User: The target is a Streptomycetaceae protein containing an RNA polymerase sigma factor 70 region 4 type 2 domain: MHRRDQREFDAFVRTVGDRLLHLAELLTGDPGRAERRVRRALARTYLKWRHSEEPDPTRIMHRALLGGYLDPWRPLPWRPCRGSSPWRDGADAGEAEARDEVLRGLDRLTRLERAVVVLRAYGLLDEFDTAQALGVPETAVRRALHRAAAKVRAGAVNTVTWRADAGVRAEGL
The starting binder is a nanobody, numbered sequentially along its chain: EVQLVESGGGVVQPGGSLRLSCVASRIRVRDTIMAWYRQTPGNQRDWLATILMSGNTKYADSVKGRFTVSRDNAKNTVYLQMNSLRPEDTALYYCRDTFRLYWGQGTLVTVSS

This is the structural model for those sequences.
Amino acid sequence: MHRRDQREFDAFVRTVGDRLLHLAELLTGDPGRAERRVRRALARTYLKWRHSEEPDPTRIMHRALLGGYLDPWRPLPWRPCRGSSPWRDGADAGEAEARDEVLRGLDRLTRLERAVVVLRAYGLLDEFDTAQALGVPETAVRRALHRAAAKVRAGAVNTVTWRADAGVRAEGL
Amino acid sequence: EVQLVESGGGVVQPGGSLRLSCVASRIRVRDTIMAWYRQTPGNQRDWLATILMSGNTKYADSVKGRFTVSRDNAKNTVYLQMNSLRPEDTALYYCRDTFRLYWGQGTLVTVSS
């Protein structure tokens, strides 16, 4: 393992690791699945980053994190059950309730809508970076965000925010 | 929060040169990987050049030999020296902290006779 690459990767992980885990928690709704998805994404990022002509570890990492997420032929039955691991941060009853409300809201979205909301509103990726992470056109990102915003305005998605107090405005998406 | 401010764009004739600057705040450019991109209307942003934490550089094939990325840690600034400019280099140029996904508003370069 090259020593220079290790230092750069360590600096990268320190910079993005907590946000990456939070995104995975919002995408999966399960702390165990989130942790496993993050671990897989970081491992793939380390391997690909060394050989990439364009050395952009964050772009590689988001694509790895979202790999397979939109795959329509991956049925749910082989995935671990919700709650296979406890939530890492021993949240009090108010925080746990707020988290659950956000996750219930996200569960009402399609997988594409959920991914776009999570990346745009909680991950703060712009439209270009979101499209690259998901492997879809920017128009698909725009349309999905518009549909998700309409569901928020119609009361289909609760607006209680777990960690996105600076977050998504239904009309401003 | 991170701010990246690009400057140095302008109008030049084909064959001319420009030097772009990207001043960073709230991060140290030596502690991250900085890159330059450009975007033409109707197209996605294209990667041009990267400067690693080590100071090593990488370039897209379209700009190798013409563009040079460099860094001044004391001024917290990254530069893109562009030589032998062509009309197809006309674009909005962005610098980027690749760890934090921040984009500046960009600086416009126009190469026209």
Where do they meet?

Expert: The modelled site spans the target's helix around Glu8 to Thr15, a stretch from Trp49 to His62, and a patch around Leu125 to Asp129. All structures and binding effects here are computed, and would need experiments to confirm them.

User: Say the first step puts Phe99→Gln into the binder's CDR3. Phe99 rests against target Ala11, Phe12, Thr15 and Pro57, with a backbone hydrogen bond to Thr58. Gain, loss, or no real change?

Expert: A large predicted loss, with no reliable binding pose. Polar glutamine probably cannot replace an aromatic ring on this mostly nonpolar patch.

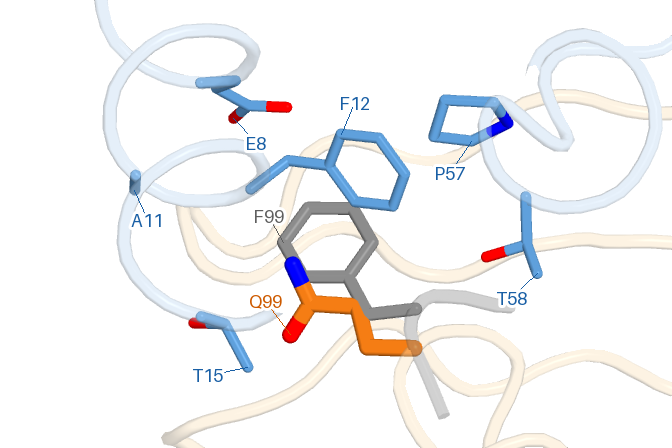
Phe99→Gln near target Ala11, Phe12, Thr15 and Pro57, with the old side chain gray, the new one orange and target residues blue. The close-ups each come from a single predicted structure, whose polar contacts are dashed; the text follows the consensus of the predictions, so the two can differ.

User: Thr50 in CDR2 touches target Pro55. Does Thr50→Leu bind more tightly or more loosely than the running best?

Expert: Much more loosely, by prediction, and no dependable pose emerges. Leucine may be too bulky beside the proline.

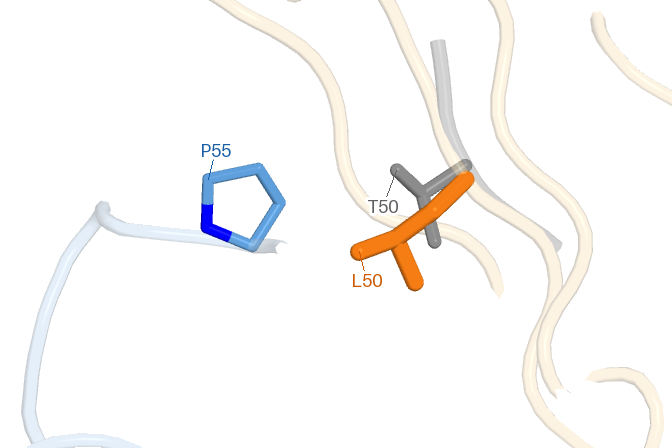
Thr50→Leu beside target Pro55.

User: Binder Thr98 contacts target Asp56 and makes a backbone hydrogen bond to Thr58. True or false: Thr50→Leu/Thr98→Asn costs binding.

Expert: True, predicted binding falls sharply and the pose is uncertain. Thr50→Leu does that alone, so this says little about Asn98.

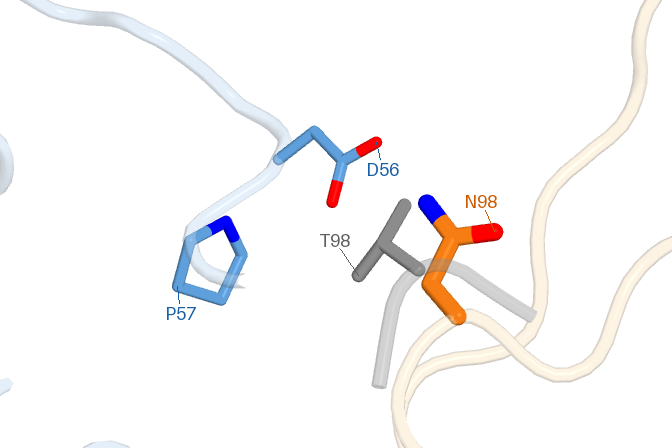
Thr98→Asn beside target Asp56 and Pro57.

User: Met53 in CDR2 touches target Glu8 and Ala11, while Leu101 in CDR3 lies against target Thr58, His62 and Leu125. Where does Met53→Ile/Leu101→Glu land relative to the running best?

Expert: Above it in predicted binding, so both edits carry forward. Ile53 keeps the packing and backbone hydrogen bond with Glu8 but leaves Ala11. Glu101 retains leucine's contacts and adds a salt bridge to target Arg19, while binder Arg96 loses its bridge to target Asp129. The new charge pair may help, but neither edit is tested alone.

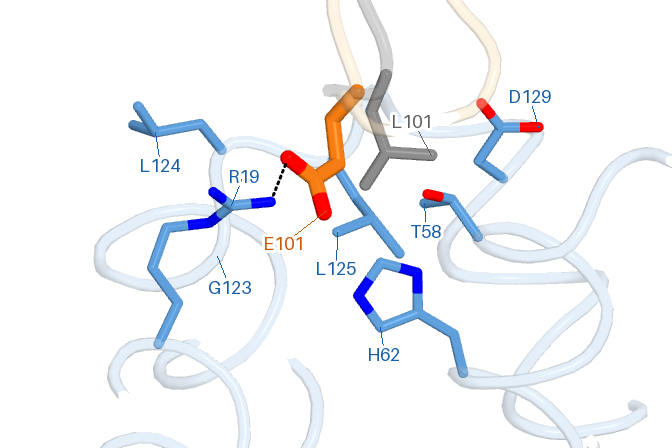
Leu101→Glu among target Arg19, Thr58, His62 and Leu125.

User: Arg28 in CDR1 has no steady contact with the target. Label Arg28→Ile as gain, loss, or neutral.

Expert: Loss, computed to be large, with no trustworthy pose. The contacts do not explain it; an effect on the loop's shape is possible.

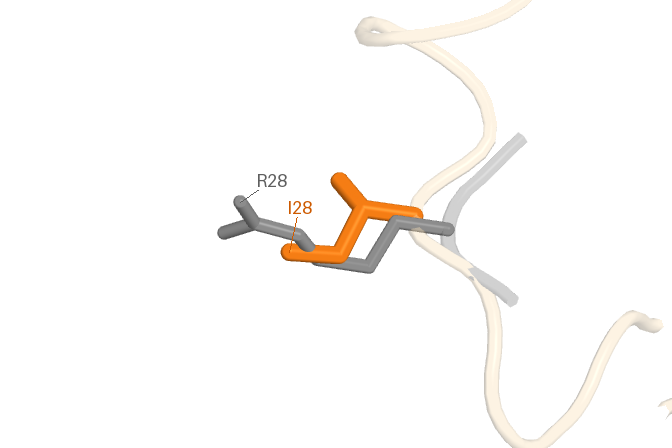
Arg28→Ile, with no target residue close enough to draw.

User: Arg100 in CDR3 only grazes target Thr15, Arg19 and Thr58. Does Arg100→Tyr bring stronger binding?

Expert: No, predicted binding weakens. Tyr100 settles against Thr15 and some contacts form elsewhere, but binder Phe99 leaves target Pro57, and binder Thr98 loses its backbone-to-backbone hydrogen bond with target Thr58. The ring may displace its neighbours in the loop.

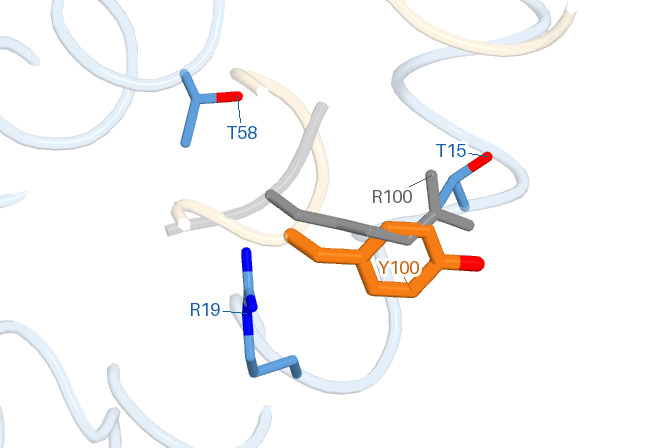
Arg100→Tyr near target Thr15, Arg19 and Thr58.

User: Lys58 in CDR2 leans on target Pro55. Say the next step is Lys58→Leu. Gain, loss, or no real change?

Expert: A large predicted loss, leaving the binder's placement uncertain. Branched leucine may fit less well than flexible lysine, whose charge could also suit this acidic target loop.

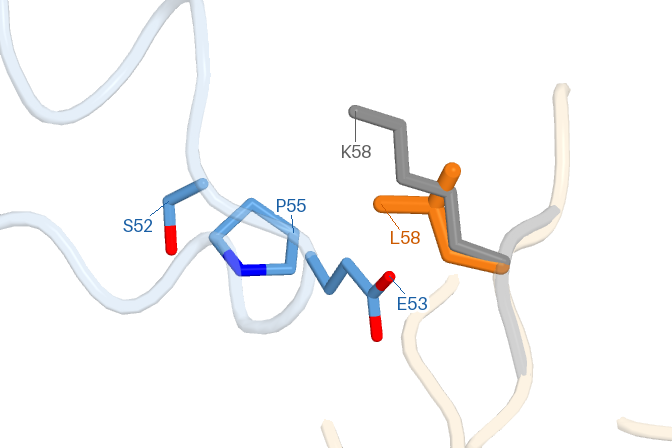
Lys58→Leu, overlaid on the earlier pose, near target Ser52, Glu53 and Pro55.

User: Ser54 in CDR2 touches target Arg4 and has a backbone hydrogen bond to Glu8. Is binding tighter or looser with Ser54→Arg?

Expert: Far looser, the prediction says, with no settled pose. A long, positive side chain may crowd this spot and repel target Arg4 and Arg7.

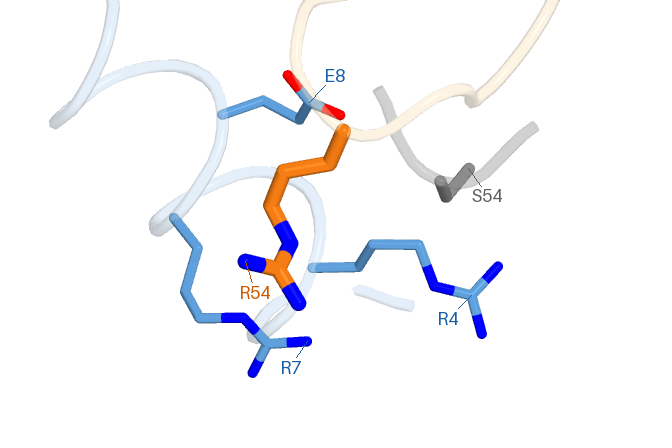
Ser54→Arg near target Arg4, Arg7 and Glu8.

User: Binder Arg100 skims the target, while Glu101 pairs with target Arg19 and touches Thr58, His62 and Leu125. True or false: Arg100→His/Glu101→Asp costs binding.

Expert: True, much of the predicted binding goes, along with any clear pose. Aspartate may be too short to keep glutamate's contacts, though histidine could also be responsible.

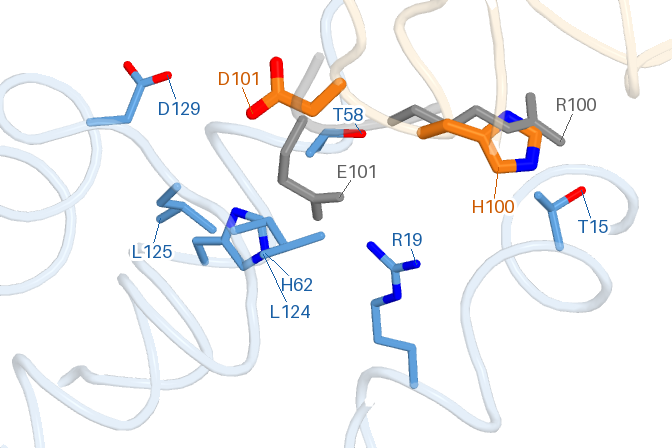
Arg100→His/Glu101→Asp near target Thr15, Arg19, Thr58, His62 and Leu125.

User: Binder Leu52 contacts target Pro55, and binder Ile53 sits against target Glu8. Where does Leu52→Val/Ile53→Tyr land?

Expert: Far below the running best in predicted binding, without a reliable pose. Valine may lose reach or tyrosine may crowd the helix; this step cannot separate them.

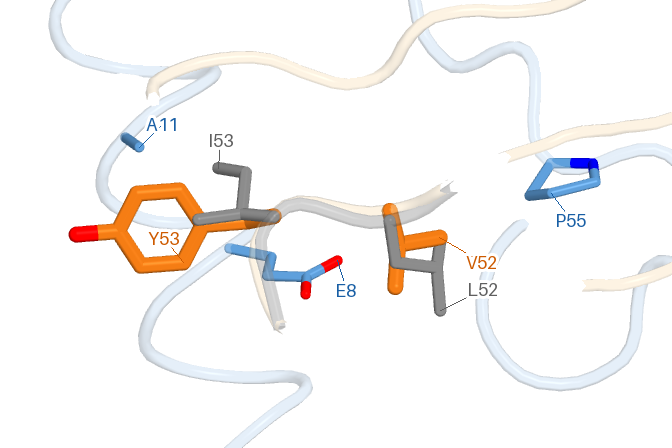
Leu52→Val/Ile53→Tyr, overlaid on the earlier pose, near target Glu8, Ala11 and Pro55.

User: Binder Ser54 still contacts target Arg4 and Glu8. Is Ser54→Tyr a gain, a loss, or neutral?

Expert: A predicted loss. Tyr54 keeps the backbone hydrogen bond to Glu8 and lies against target Arg7 and Glu8 instead of Arg4. Despite new contacts elsewhere, binder Thr98 and Phe99 each lose a backbone hydrogen bond to target Thr58. Together with the arginine result, this suggests position 54 suits a small residue.

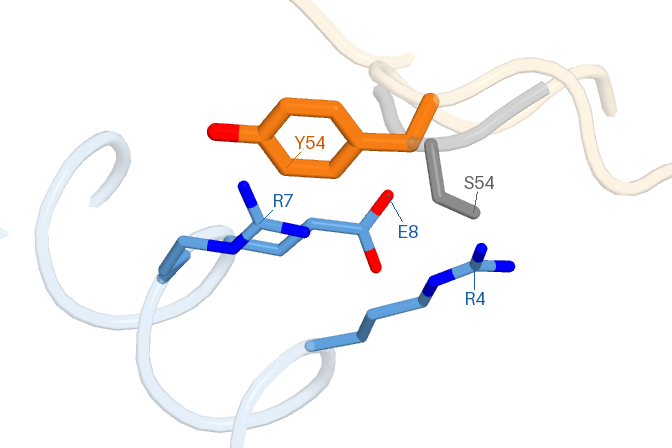
Ser54→Tyr near target Arg4, Arg7 and Glu8.

User: Binder Thr50 rests on target Pro55, and binder Ser54 on target Arg4. Does Thr50→Val/Ser54→Arg strengthen binding?

Expert: No, computed binding weakens greatly and the pose is unresolved. Ser54→Arg alone has that effect, so valine's contribution is unknown.

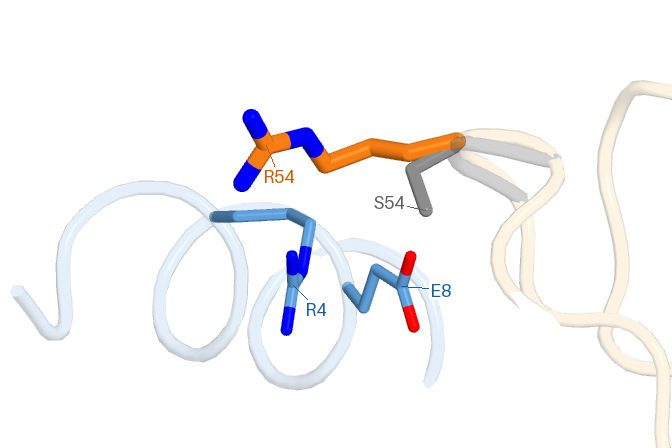
Ser54→Arg, overlaid on the earlier pose, near target Arg4 and Glu8.

User: Asn56 in CDR2 just brushes target Arg4. Say the binder takes Asn56→Asp. Gain, loss, or no real change?

Expert: A predicted gain, and the edit joins the running best. Binder Asp56 forms a salt bridge with Arg4, probably helping by adding a complementary charge without extra bulk. The gain comes even though binder Phe99 loses its backbone hydrogen bond to target Thr58, and binder Glu101 loses its bridge to target Arg19 and sits near the like-charged Asp129.

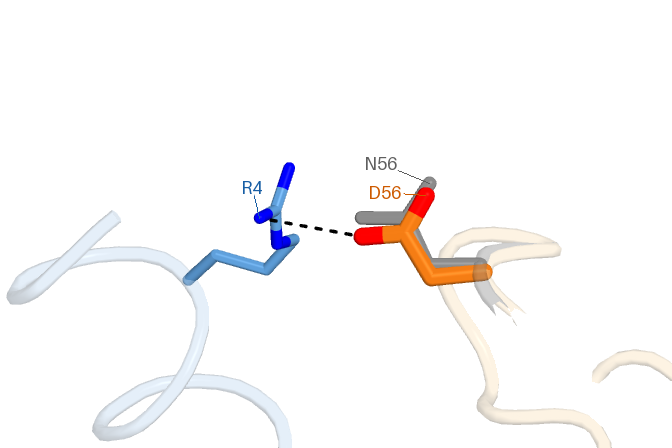
Asn56→Asp beside target Arg4.

User: Binder Thr98 touches target Asp56 and hydrogen-bonds to Thr58, while binder Phe99 covers target Ala11, Phe12, Thr15 and Pro57. True or false: Thr98→Ser/Phe99→Gln costs binding.

Expert: True, the expected loss is large, with no convincing pose. Removing the ring is probably enough, as in the first step, so serine cannot be judged separately.

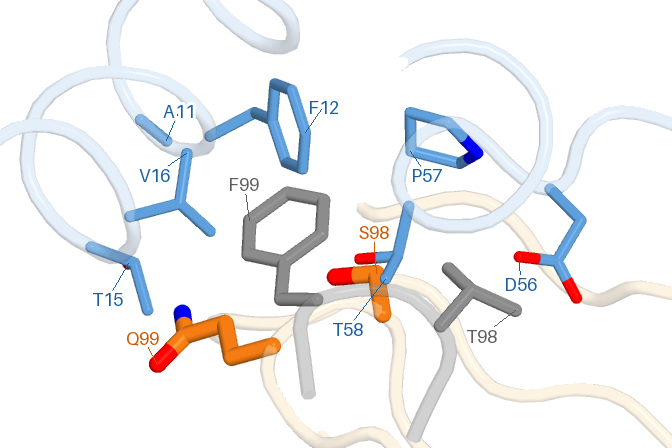
Thr98→Ser/Phe99→Gln, overlaid on the earlier pose, near target Phe12, Thr15, Asp56, Pro57 and Thr58.

User: Binder Ile53 has packing and a backbone hydrogen bond with target Glu8. Where does Ile53→Lys land relative to the running best?

Expert: Far below it, by prediction, with no dependable pose. Although Glu8 offers an opposite charge, this position seems to prefer an uncharged, nonpolar side chain, perhaps because target Ala11, Phe12 and Arg7 are nearby.

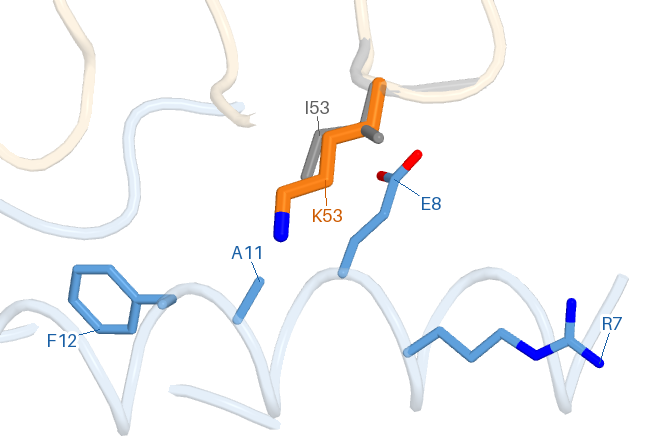
Ile53→Lys, overlaid on the earlier pose, near target Arg7, Glu8, Ala11 and Phe12.

User: Binder Leu52 now only grazes target Glu8. Arg96 in CDR3 forms a salt bridge with target Asp56, close to the like-charged Arg59. Label Leu52→Gly/Arg96→Phe as gain, loss, or neutral.

Expert: Loss, and a large one in the prediction. Gly52 still skims Glu8, but Phe96 hardly reaches target Asp56. Despite a few new CDR3 contacts, framework Tyr37 loses its hydrogen bonds to target Glu54 and Asp56. Breaking this polar network is a likely cause, though glycine may also loosen CDR2.

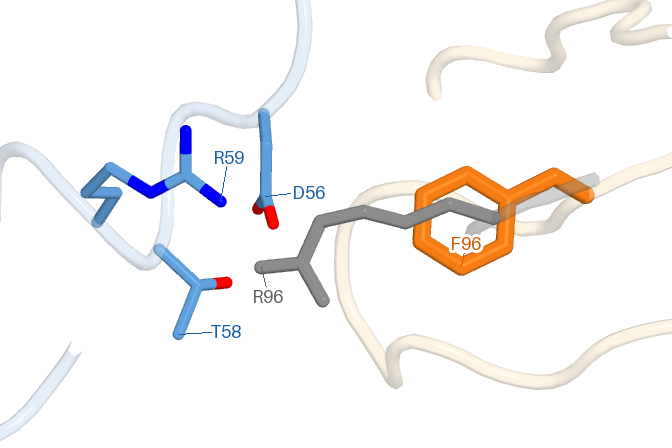
Arg96→Phe near target Asp56, Thr58 and Arg59.

User: Which design is best overall?

Expert: The one carrying Met53→Ile/Asn56→Asp/Leu101→Glu. It is predicted to bind far better than the start, with a confidently modelled interface: EVQLVESGGGVVQPGGSLRLSCVASRIRVRDTIMAWYRQTPGNQRDWLATILISGDTKYADSVKGRFTVSRDNAKNTVYLQMNSLRPEDTALYYCRDTFREYWGQGTLVTVSS

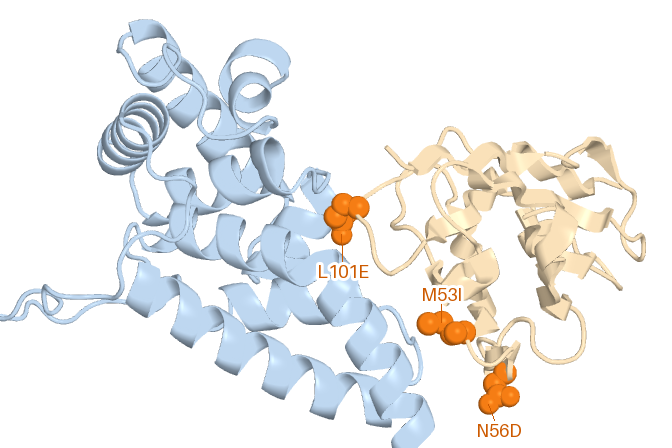
The final complex, with the target pale blue, the binder pale orange and the side chains that differ from the start as orange spheres.

User: What does this target want from a binder?

Expert: The predictions favor an aromatic ring at binder position 99, covering target Ala11, Phe12, Thr15 and Pro57, with binder Thr98 hydrogen-bonded to the backbone of target Thr58. Binder Trp47, Thr50 and Lys58 surround target Pro55, while binder Tyr37 and Arg96 give its acidic neighbours polar and positive partners. Framework Arg45 pairs with target Asp126.

In CDR2, they favor a nonpolar, aliphatic residue at 53, a small one at 54, and an acid at 56 facing target Arg4. Glutamate fits at binder position 101 against target Thr58, His62 and Leu125, though its benefit is not separated from that of Ile53.

On the binder, they argue against glutamine at 99, leucine at 50 or 58, tyrosine at 54 or 100, and positive charge at 53 or 54. They also favor keeping Leu52 and Arg96, which are only replaced in paired edits, and Arg28, even though it makes no steady contact with the target.